The target is a DUF3368 domain-containing protein from an unclassified member of Candidatus Omnitrophota, and the binder is a 72-residue minibinder.

Target sequence: MTSASTIFNGKLVTVDAMIIIKFHALLALDKFIDWAKREIVVEKRIKSEAKYSKAGQIDLASYIENNLIIEEEIEGKEQENLFYHYLTNKSLGVIIYEGEAACLALAISKGYGLACDEKVVRDEFKRKCPGQICTNSWGIVSKARKIGLIGTKAAEGLLEGLHQV

Starting binder sequence, the first reference: MSAEEMEKAYKEFMPEANRLMKEMREAVEKGDEEAFVSAAKQAVRAKSKVPVEIQLLVKPEFRALIRAWKNR

Computed backbone of the complex, before any changes:
Amino acid sequence: MTSASTIFNGKLVTVDAMIIIKFHALLALDKFIDWAKREIVVEKRIKSEAKYSKAGQIDLASYIENNLIIEEEIEGKEQENLFYHYLTNKSLGVIIYEGEAACLALAISKGYGLACDEKVVRDEFKRKCPGQICTNSWGIVSKARKIGLIGTKAAEGLLEGLHQV
Amino acid sequence: MSAEEMEKAYKEFMPEANRLMKEMREAVEKGDEEAFVSAAKQAVRAKSKVPVEIQLLVKPEFRALIRAWKNR
Repeated sequence: MTSASTIFNGKLVTVDAMIIIKFHALLALDKFIDWAKREIVVEKRIKSEAKYSKAGQIDLASYIENNLIIEEEIEGKEQENLFYHYLTNKSLGVIIYEGEAACLALAISKGYGLACDEKVVRDEFKRKCPGQICTNSWGIVSKARKIGLIGTKAAEGLLEGLHQV
Repeated sequence: MSAEEMEKAYKEFMPEANRLMKEMREAVEKGDEEAFVSAAKQAVRAKSKVPVEIQLLVKPEFRALIRAWKNR
């Protein structure tokens, strides 16, 4: 039952707010959601973090209501411990904020991939979950081009837009 | 949400948020991890109960406290 034409190849991937904001700013959020075909998971607080881009207000609630994006919430002791560990633990030597900590906690505990534009967050995820999908906005566009979901010229326009945002 | 509902949520939330962030700040000064984590947890839970517009009012200070803790 693999959807060979989807960007995450049938796997669930937690997506950070900045990725959503950047695609919305480029008028490409609907495209990204269509490429992923229900593979996008957002943690509950991402709705409030991804509220605005320079293109206007973002309405993630509508996508969730229409079952185009999956919403999950940090639940239970294991996920809460991971969340607060990343949010508050000094020994990590990295600064990870609330939305990123939620994305990490979900992805690690549920065995999902991670899409995040912060290198320090991706590096930590790769360390904890080698072999899982770990990408950023650039990688998403590049993958969509590679598997034929968008043409080369459209991909170049999006990559140029991502560089500037 | 109406302007009246927003003002009510603000007036109820801000004293609690300010108290919790003061506890976080004091924990940073003392190096008290248990106190910092406890106050941060309460602050996160309190923020989740109010509209995003009110959450945004405390976001910079909350993030600064997280940064101060981790840099201590």

Every structure and every change in binding described here is computed by a model; none of it has been measured.

What happens when Ile66, in the binder's third helix, becomes glutamine, the edit Ile66Gln? It is predicted to be strongly deleterious, so the starting design stays the reference. In that reference, Ile66 packs against Leu87 of the target, one greasy side chain against another. With Gln66 the model no longer settles on a placement it trusts, so there are no new contacts to read. A likely reason is that glutamine brings a polar amide to a spot where the target offers a hydrophobic partner.

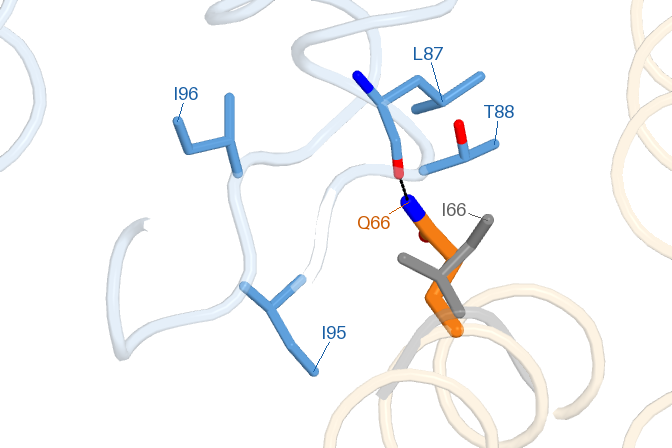
Close-up of Ile66Gln, with the old side chain in gray, the new one in orange and target residues Leu87, Thr88, Ile95 and Ile96 in blue. Throughout, dashed lines are the polar contacts of just the one model drawn; the discussion ignores those that don't recur across predictions.

Further along the same helix sits Lys70. How does the design fare with a short serine there, the edit Lys70Ser? Predicted affinity falls sharply, and the reference is unchanged. The lysine it replaces has a long side chain that hydrogen-bonds to the target's backbone at Tyr86 and Leu87 and also lies against Thr88 and Ile95. Serine leaves the model without a dependable pose. It is polar too, but much shorter and uncharged, so it probably cannot span the same distance.

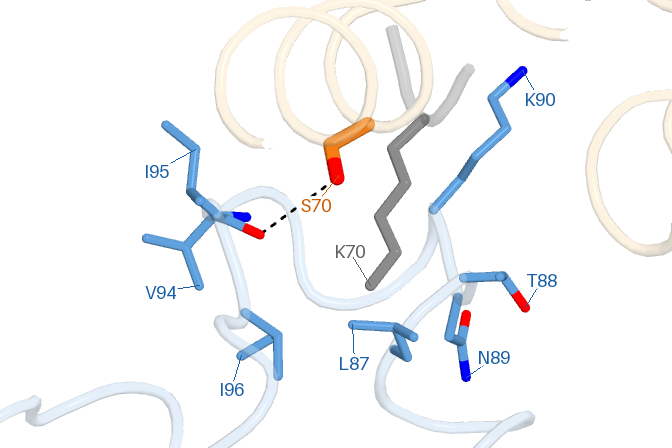
Close-up of Lys70Ser, with target residues Leu87, Thr88, Asn89, Lys90, Val94, Ile95 and Ile96.

Arg63, also in the third helix, is next: what does the edit Arg63Tyr do? It is predicted to strengthen binding, and the design carrying Tyr63 becomes the reference. The arginine only packs on the target's Tyr97. The tyrosine packs on Ile95, Tyr97 and Glu98, and its side chain hydrogen-bonds to Glu98, both to the backbone and to the acidic side chain. Some contacts elsewhere are given up, including Ile66 against Leu87 and a hydrogen bond from Arg67 to Tyr97. The gain plausibly comes from pairing an aromatic ring with a hydroxyl, which suits a patch that is part greasy and part polar.

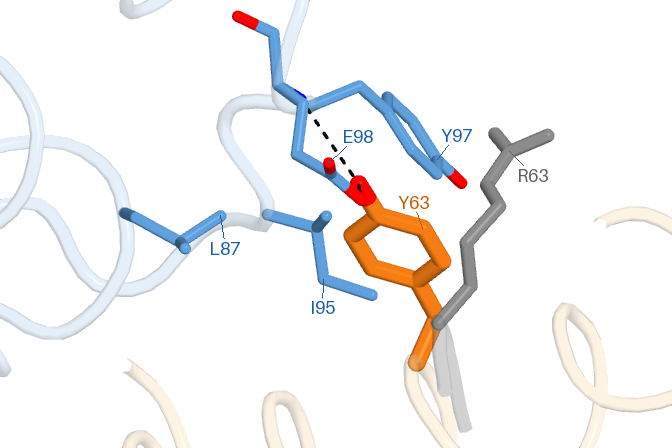
Close-up of Arg63Tyr, with target residues Leu87, Ile95, Tyr97 and Glu98.

If a tyrosine serves at 63, does one serve at 70, in the edit Lys70Tyr? By the score it is far inferior, and Lys70 is kept. In the current reference, Lys70 hydrogen-bonds to the target's backbone at Tyr86, Asn89 and Val94 and packs on Thr88, Asn89 and Lys90. With Tyr70 no trustworthy pose emerges. Tyrosine can hydrogen-bond and has bulk, but it lacks lysine's positive charge and flexible chain, which may be what this site uses.

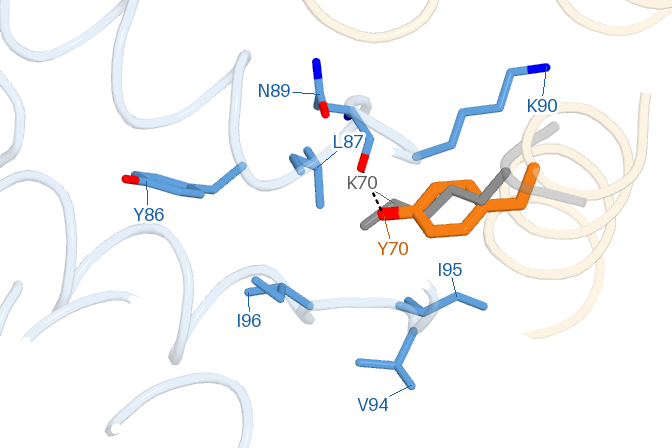
Close-up of Lys70Tyr, with target residues Tyr86, Leu87, Asn89, Lys90, Val94, Ile95 and Ile96.

Moving to the second helix, what follows from trimming the binder's Arg45 to serine, the edit Arg45Ser? The edit is predicted to be neutral, so the reference does not change. Arg45 forms a salt bridge with Glu80 of the target, and Ser45 touches nothing consistently. Losing an ionic pair at no visible cost suggests that this one contributes little, perhaps because it is exposed to water.

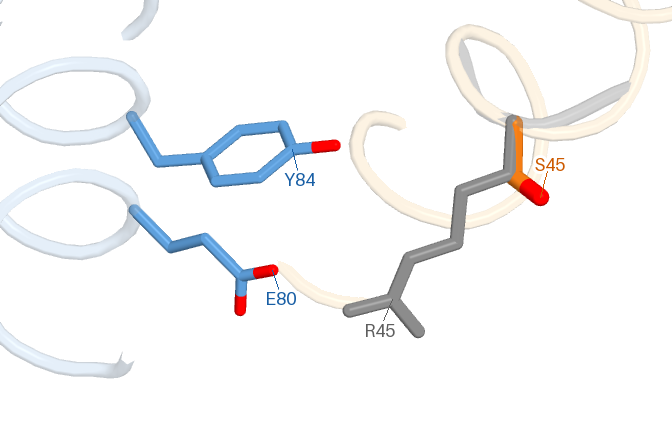
Close-up of Arg45Ser, with target residues Glu80 and Tyr84.

Val52 lies near the start of the third helix. What does the similarly sized but more polar threonine do there, in the edit Val52Thr? Predicted affinity hardly moves, and Val52 remains in the reference. The valine packs on the target's Ser48; the threonine makes only faint contact with Ser48 and Lys51. With a polar serine as the main neighbor, there may be little greasy contact to lose.

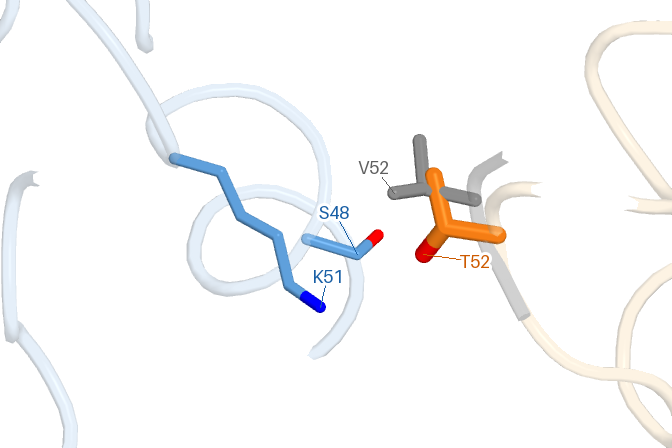
Close-up of Val52Thr, with target residues Ser48 and Lys51.

Back at position 63, what becomes of the design if Tyr63 is swapped for a greasy, non-aromatic leucine, the edit Tyr63Leu? It is predicted to bind far worse, and Tyr63 stays. The tyrosine's packing on Ile95, Tyr97 and Glu98 and its hydrogen bonds to Glu98 have no counterpart that can be read, because the model finds no reliable pose for the leucine version. Leucine can offer hydrophobic bulk but no hydrogen bond, so greasiness alone is apparently not enough here.

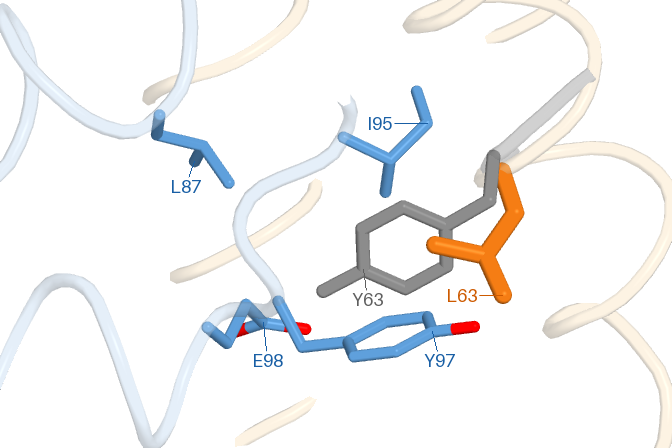
Close-up of Tyr63Leu, with target residues Leu87, Ile95, Tyr97 and Glu98.

Ala40 sits in the second helix, facing the target with a very small side chain. What does the larger valine do, in the edit Ala40Val? The edit is predicted to be beneficial, and the design with both Tyr63 and Val40 becomes the reference. Alanine only grazes Thr88 of the target, whereas valine packs on Tyr84, Leu87 and Thr88. The added hydrophobic surface probably accounts for the improvement.

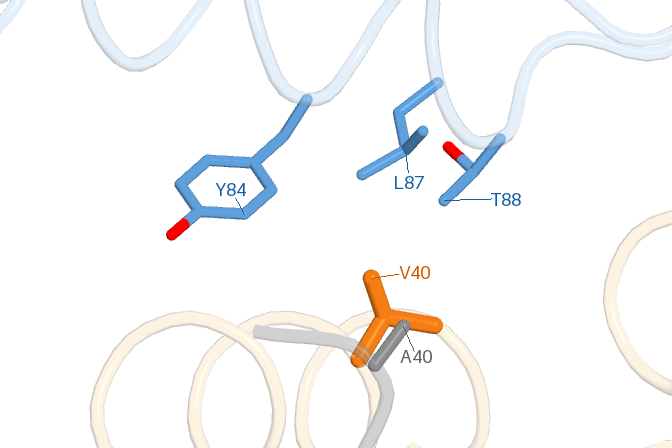
Close-up of Ala40Val, with target residues Tyr84, Leu87 and Thr88.

Does it matter if Pro60, in the third helix, gives way to a negatively charged aspartate, the edit Pro60Asp? The score barely distinguishes the two, and the reference keeps its proline. Neither residue has a steady contact with the target, which fits the flat result. Ile66 picks up packing on Ile95 in this model, but with no predicted benefit.

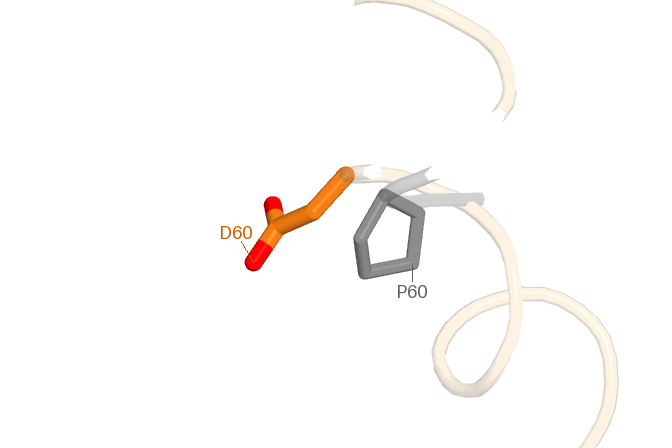
Close-up of Pro60Asp, where no target residue is close enough to be drawn.

Phe36, in the second helix, differs from tyrosine by a single hydroxyl. What does adding it do, in the edit Phe36Tyr? The edited design is predicted to bind worse, so Phe36 is retained. Both rings pack on the target's Thr88, so the direct contact looks preserved, though Lys70 loses its own packing on Thr88. The extra polar group may be unwelcome here, but the contacts do not settle the matter.

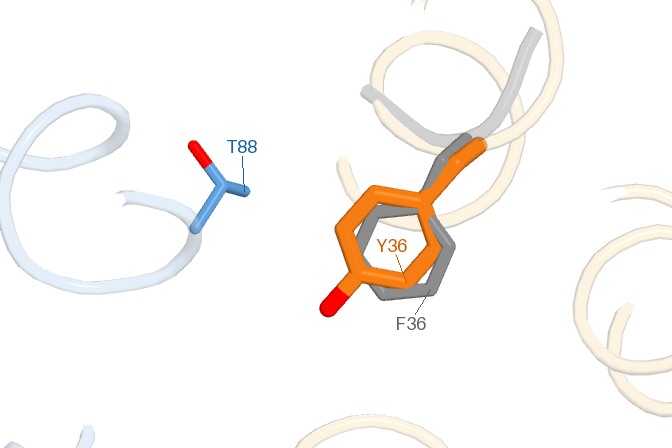
Close-up of Phe36Tyr, with target residue Thr88.

Lys59 belongs to the third helix and has no steady partner on the target. What does a histidine bring, in the edit Lys59His? No real change in binding is predicted, and the reference stands. His59 comes only faintly near Glu98. Arg72 of the binder also no longer sits close to the target's Lys90, a pairing of like charges, yet the score does not reward its absence.

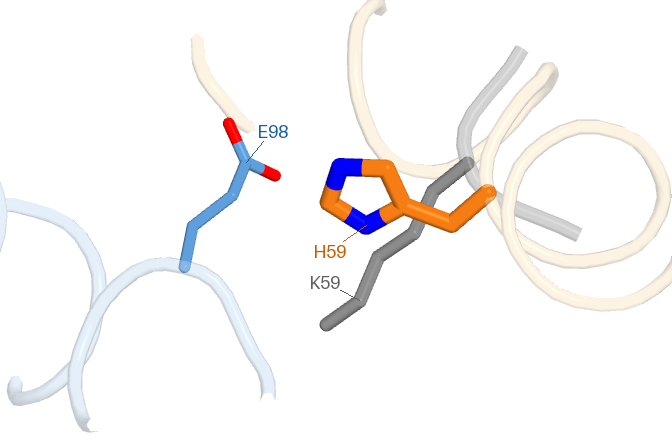
Close-up of Lys59His, with target residue Glu98.

Position 63 faces an acidic residue, so how does a positively charged lysine perform, in the edit Tyr63Lys? Binding is predicted to weaken greatly, and the reference keeps Tyr63. Lysine still packs on Tyr97 but loses the contacts with Ile95 and Glu98, hydrogen bonds included, while Val40 loses its packing on Leu87. Opposite charge near Glu98 evidently does not replace what the tyrosine provides in the model.

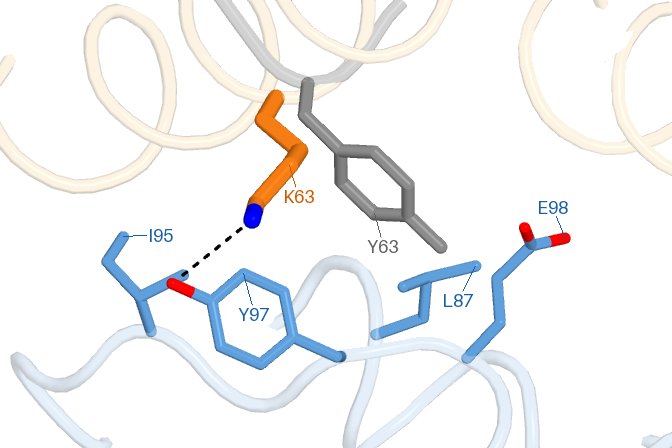
Close-up of Tyr63Lys, with target residues Leu87, Ile95, Tyr97 and Glu98.

What if Leu56, in the third helix, turns polar through the edit Leu56Gln? The outcome is predicted to be about even, and Leu56 is kept. Neither side chain has a steady contact with the target, so a small effect is unsurprising. Arg72 again moves away from Lys90, and again nothing is gained by the score.

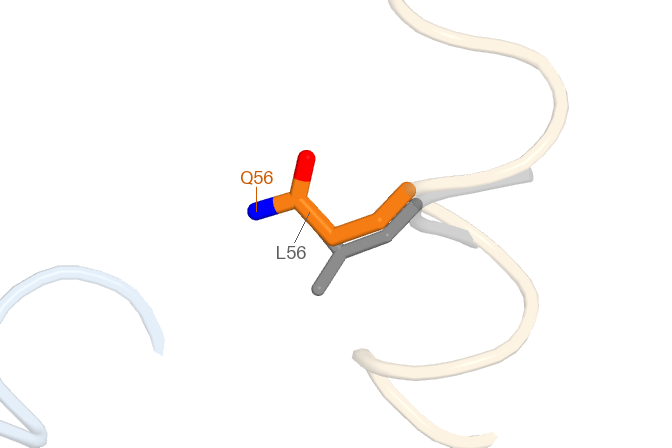
Close-up of Leu56Gln, where no target residue is close enough to be drawn.

Lys41, in the second helix, lies against an aromatic residue of the target. Does it matter whether the side chain there is charged or greasy, as tested by the edit Lys41Ile? Hardly: the two versions are predicted to bind about equally well, and the reference is unaltered. Lysine and isoleucine both pack on Tyr84. The chain of a lysine is largely hydrocarbon, so either may cover the ring adequately.

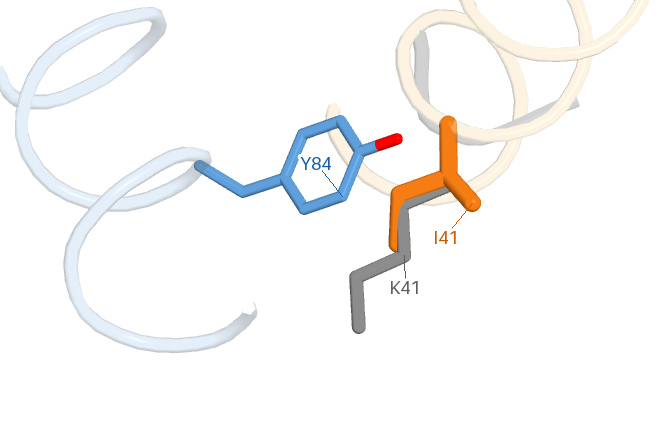
Close-up of Lys41Ile, with target residue Tyr84.

Next to the important Tyr63 is Phe62. What does shrinking it to valine do, in the edit Phe62Val? This is inferior by the score, and Phe62 remains. The phenylalanine only brushes Leu87 and Glu98, and the valine has no steady contact at all. More telling, Tyr63 loses its packing on Glu98 and its hydrogen bond to that side chain. The larger ring may help hold its neighbor in place.

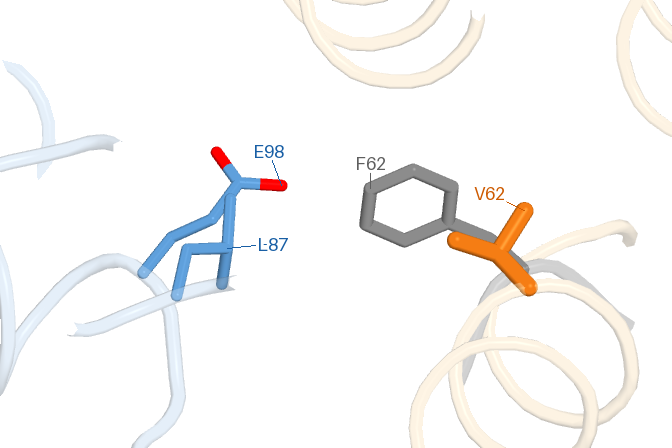
Close-up of Phe62Val, with target residues Leu87 and Glu98.

Val44, in the second helix, meets two aromatic residues of the target. How does a long, charged arginine do in its place, in the edit Val44Arg? It is predicted to be severely deleterious, and the reference holds. Valine packs on Phe83 and Tyr84; with arginine the model has no pose it can stand behind. Charge and bulk are probably a poor match for a site that a compact, greasy side chain fills.

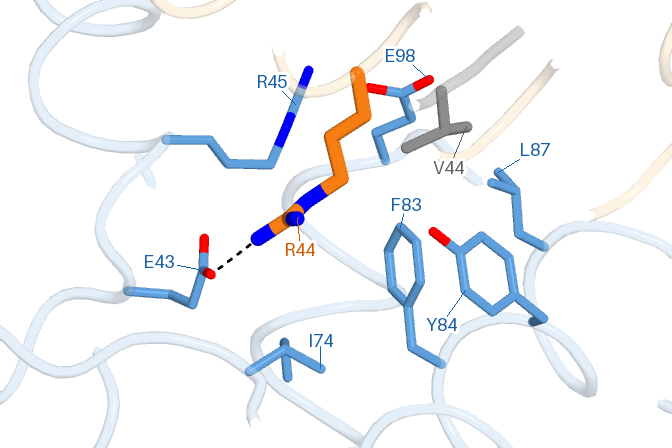
Close-up of Val44Arg, with target residues Glu43, Arg45, Ile74, Phe83, Tyr84, Leu87 and Glu98.

Finally, what does exchanging the binder's Arg45 for lysine do, in the edit Arg45Lys? Predicted affinity stays essentially level, and Arg45 is kept. In this reference neither side chain holds a steady contact with the target, and the positive charge is the same. Together with the serine result, this marks position 45 as tolerant.

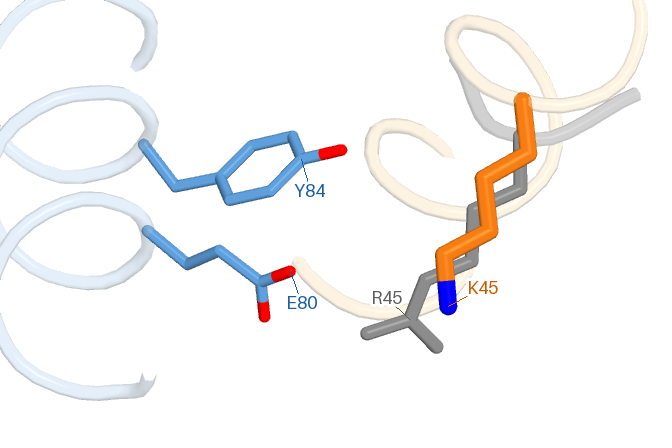
Close-up of Arg45Lys, with target residues Glu80 and Tyr84.

The best design is therefore the start plus two edits, Arg63Tyr and Ala40Val, and it is predicted to bind far better than the start.

Final binder sequence: MSAEEMEKAYKEFMPEANRLMKEMREAVEKGDEEAFVSAVKQAVRAKSKVPVEIQLLVKPEFYALIRAWKNR

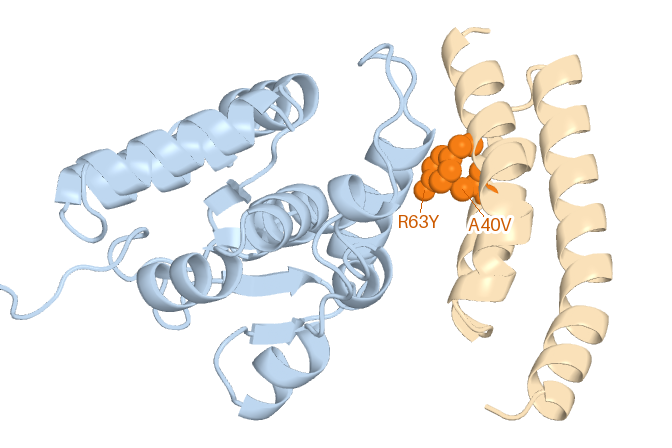
The whole final complex, with the target in pale blue, the binder in pale orange and the side chains that differ from the start shown as orange spheres.

What does this target want from a binder? The predictions favor two neighboring helices with distinct jobs. The second helix should present compact, greasy side chains to Phe83, Tyr84, Leu87 and Thr88: valine at 40 rather than alanine, valine at 44 and never a bulky charge, and phenylalanine at 36, where even one added hydroxyl costs something. Position 41 accepts either lysine or isoleucine against Tyr84.

The third helix needs more specific chemistry. Position 63 calls for tyrosine, which reaches Ile95, Tyr97 and Glu98; arginine, leucine and lysine all score lower, so neither charge nor greasiness alone suffices. Position 70 calls for lysine, whose long side chain reaches the target's backbone where serine and tyrosine fail. Position 66 favors isoleucine over glutamine, and Phe62 is worth keeping, perhaps as support for Tyr63.

Positions 45, 52, 56, 59 and 60 tolerate the edits tried, so they offer freedom but little expected gain. Lys47, which forms a salt bridge with Glu98, and Trp69, which hydrogen-bonds to the backbone of Thr88, look useful in the model but were never varied, so their importance remains open.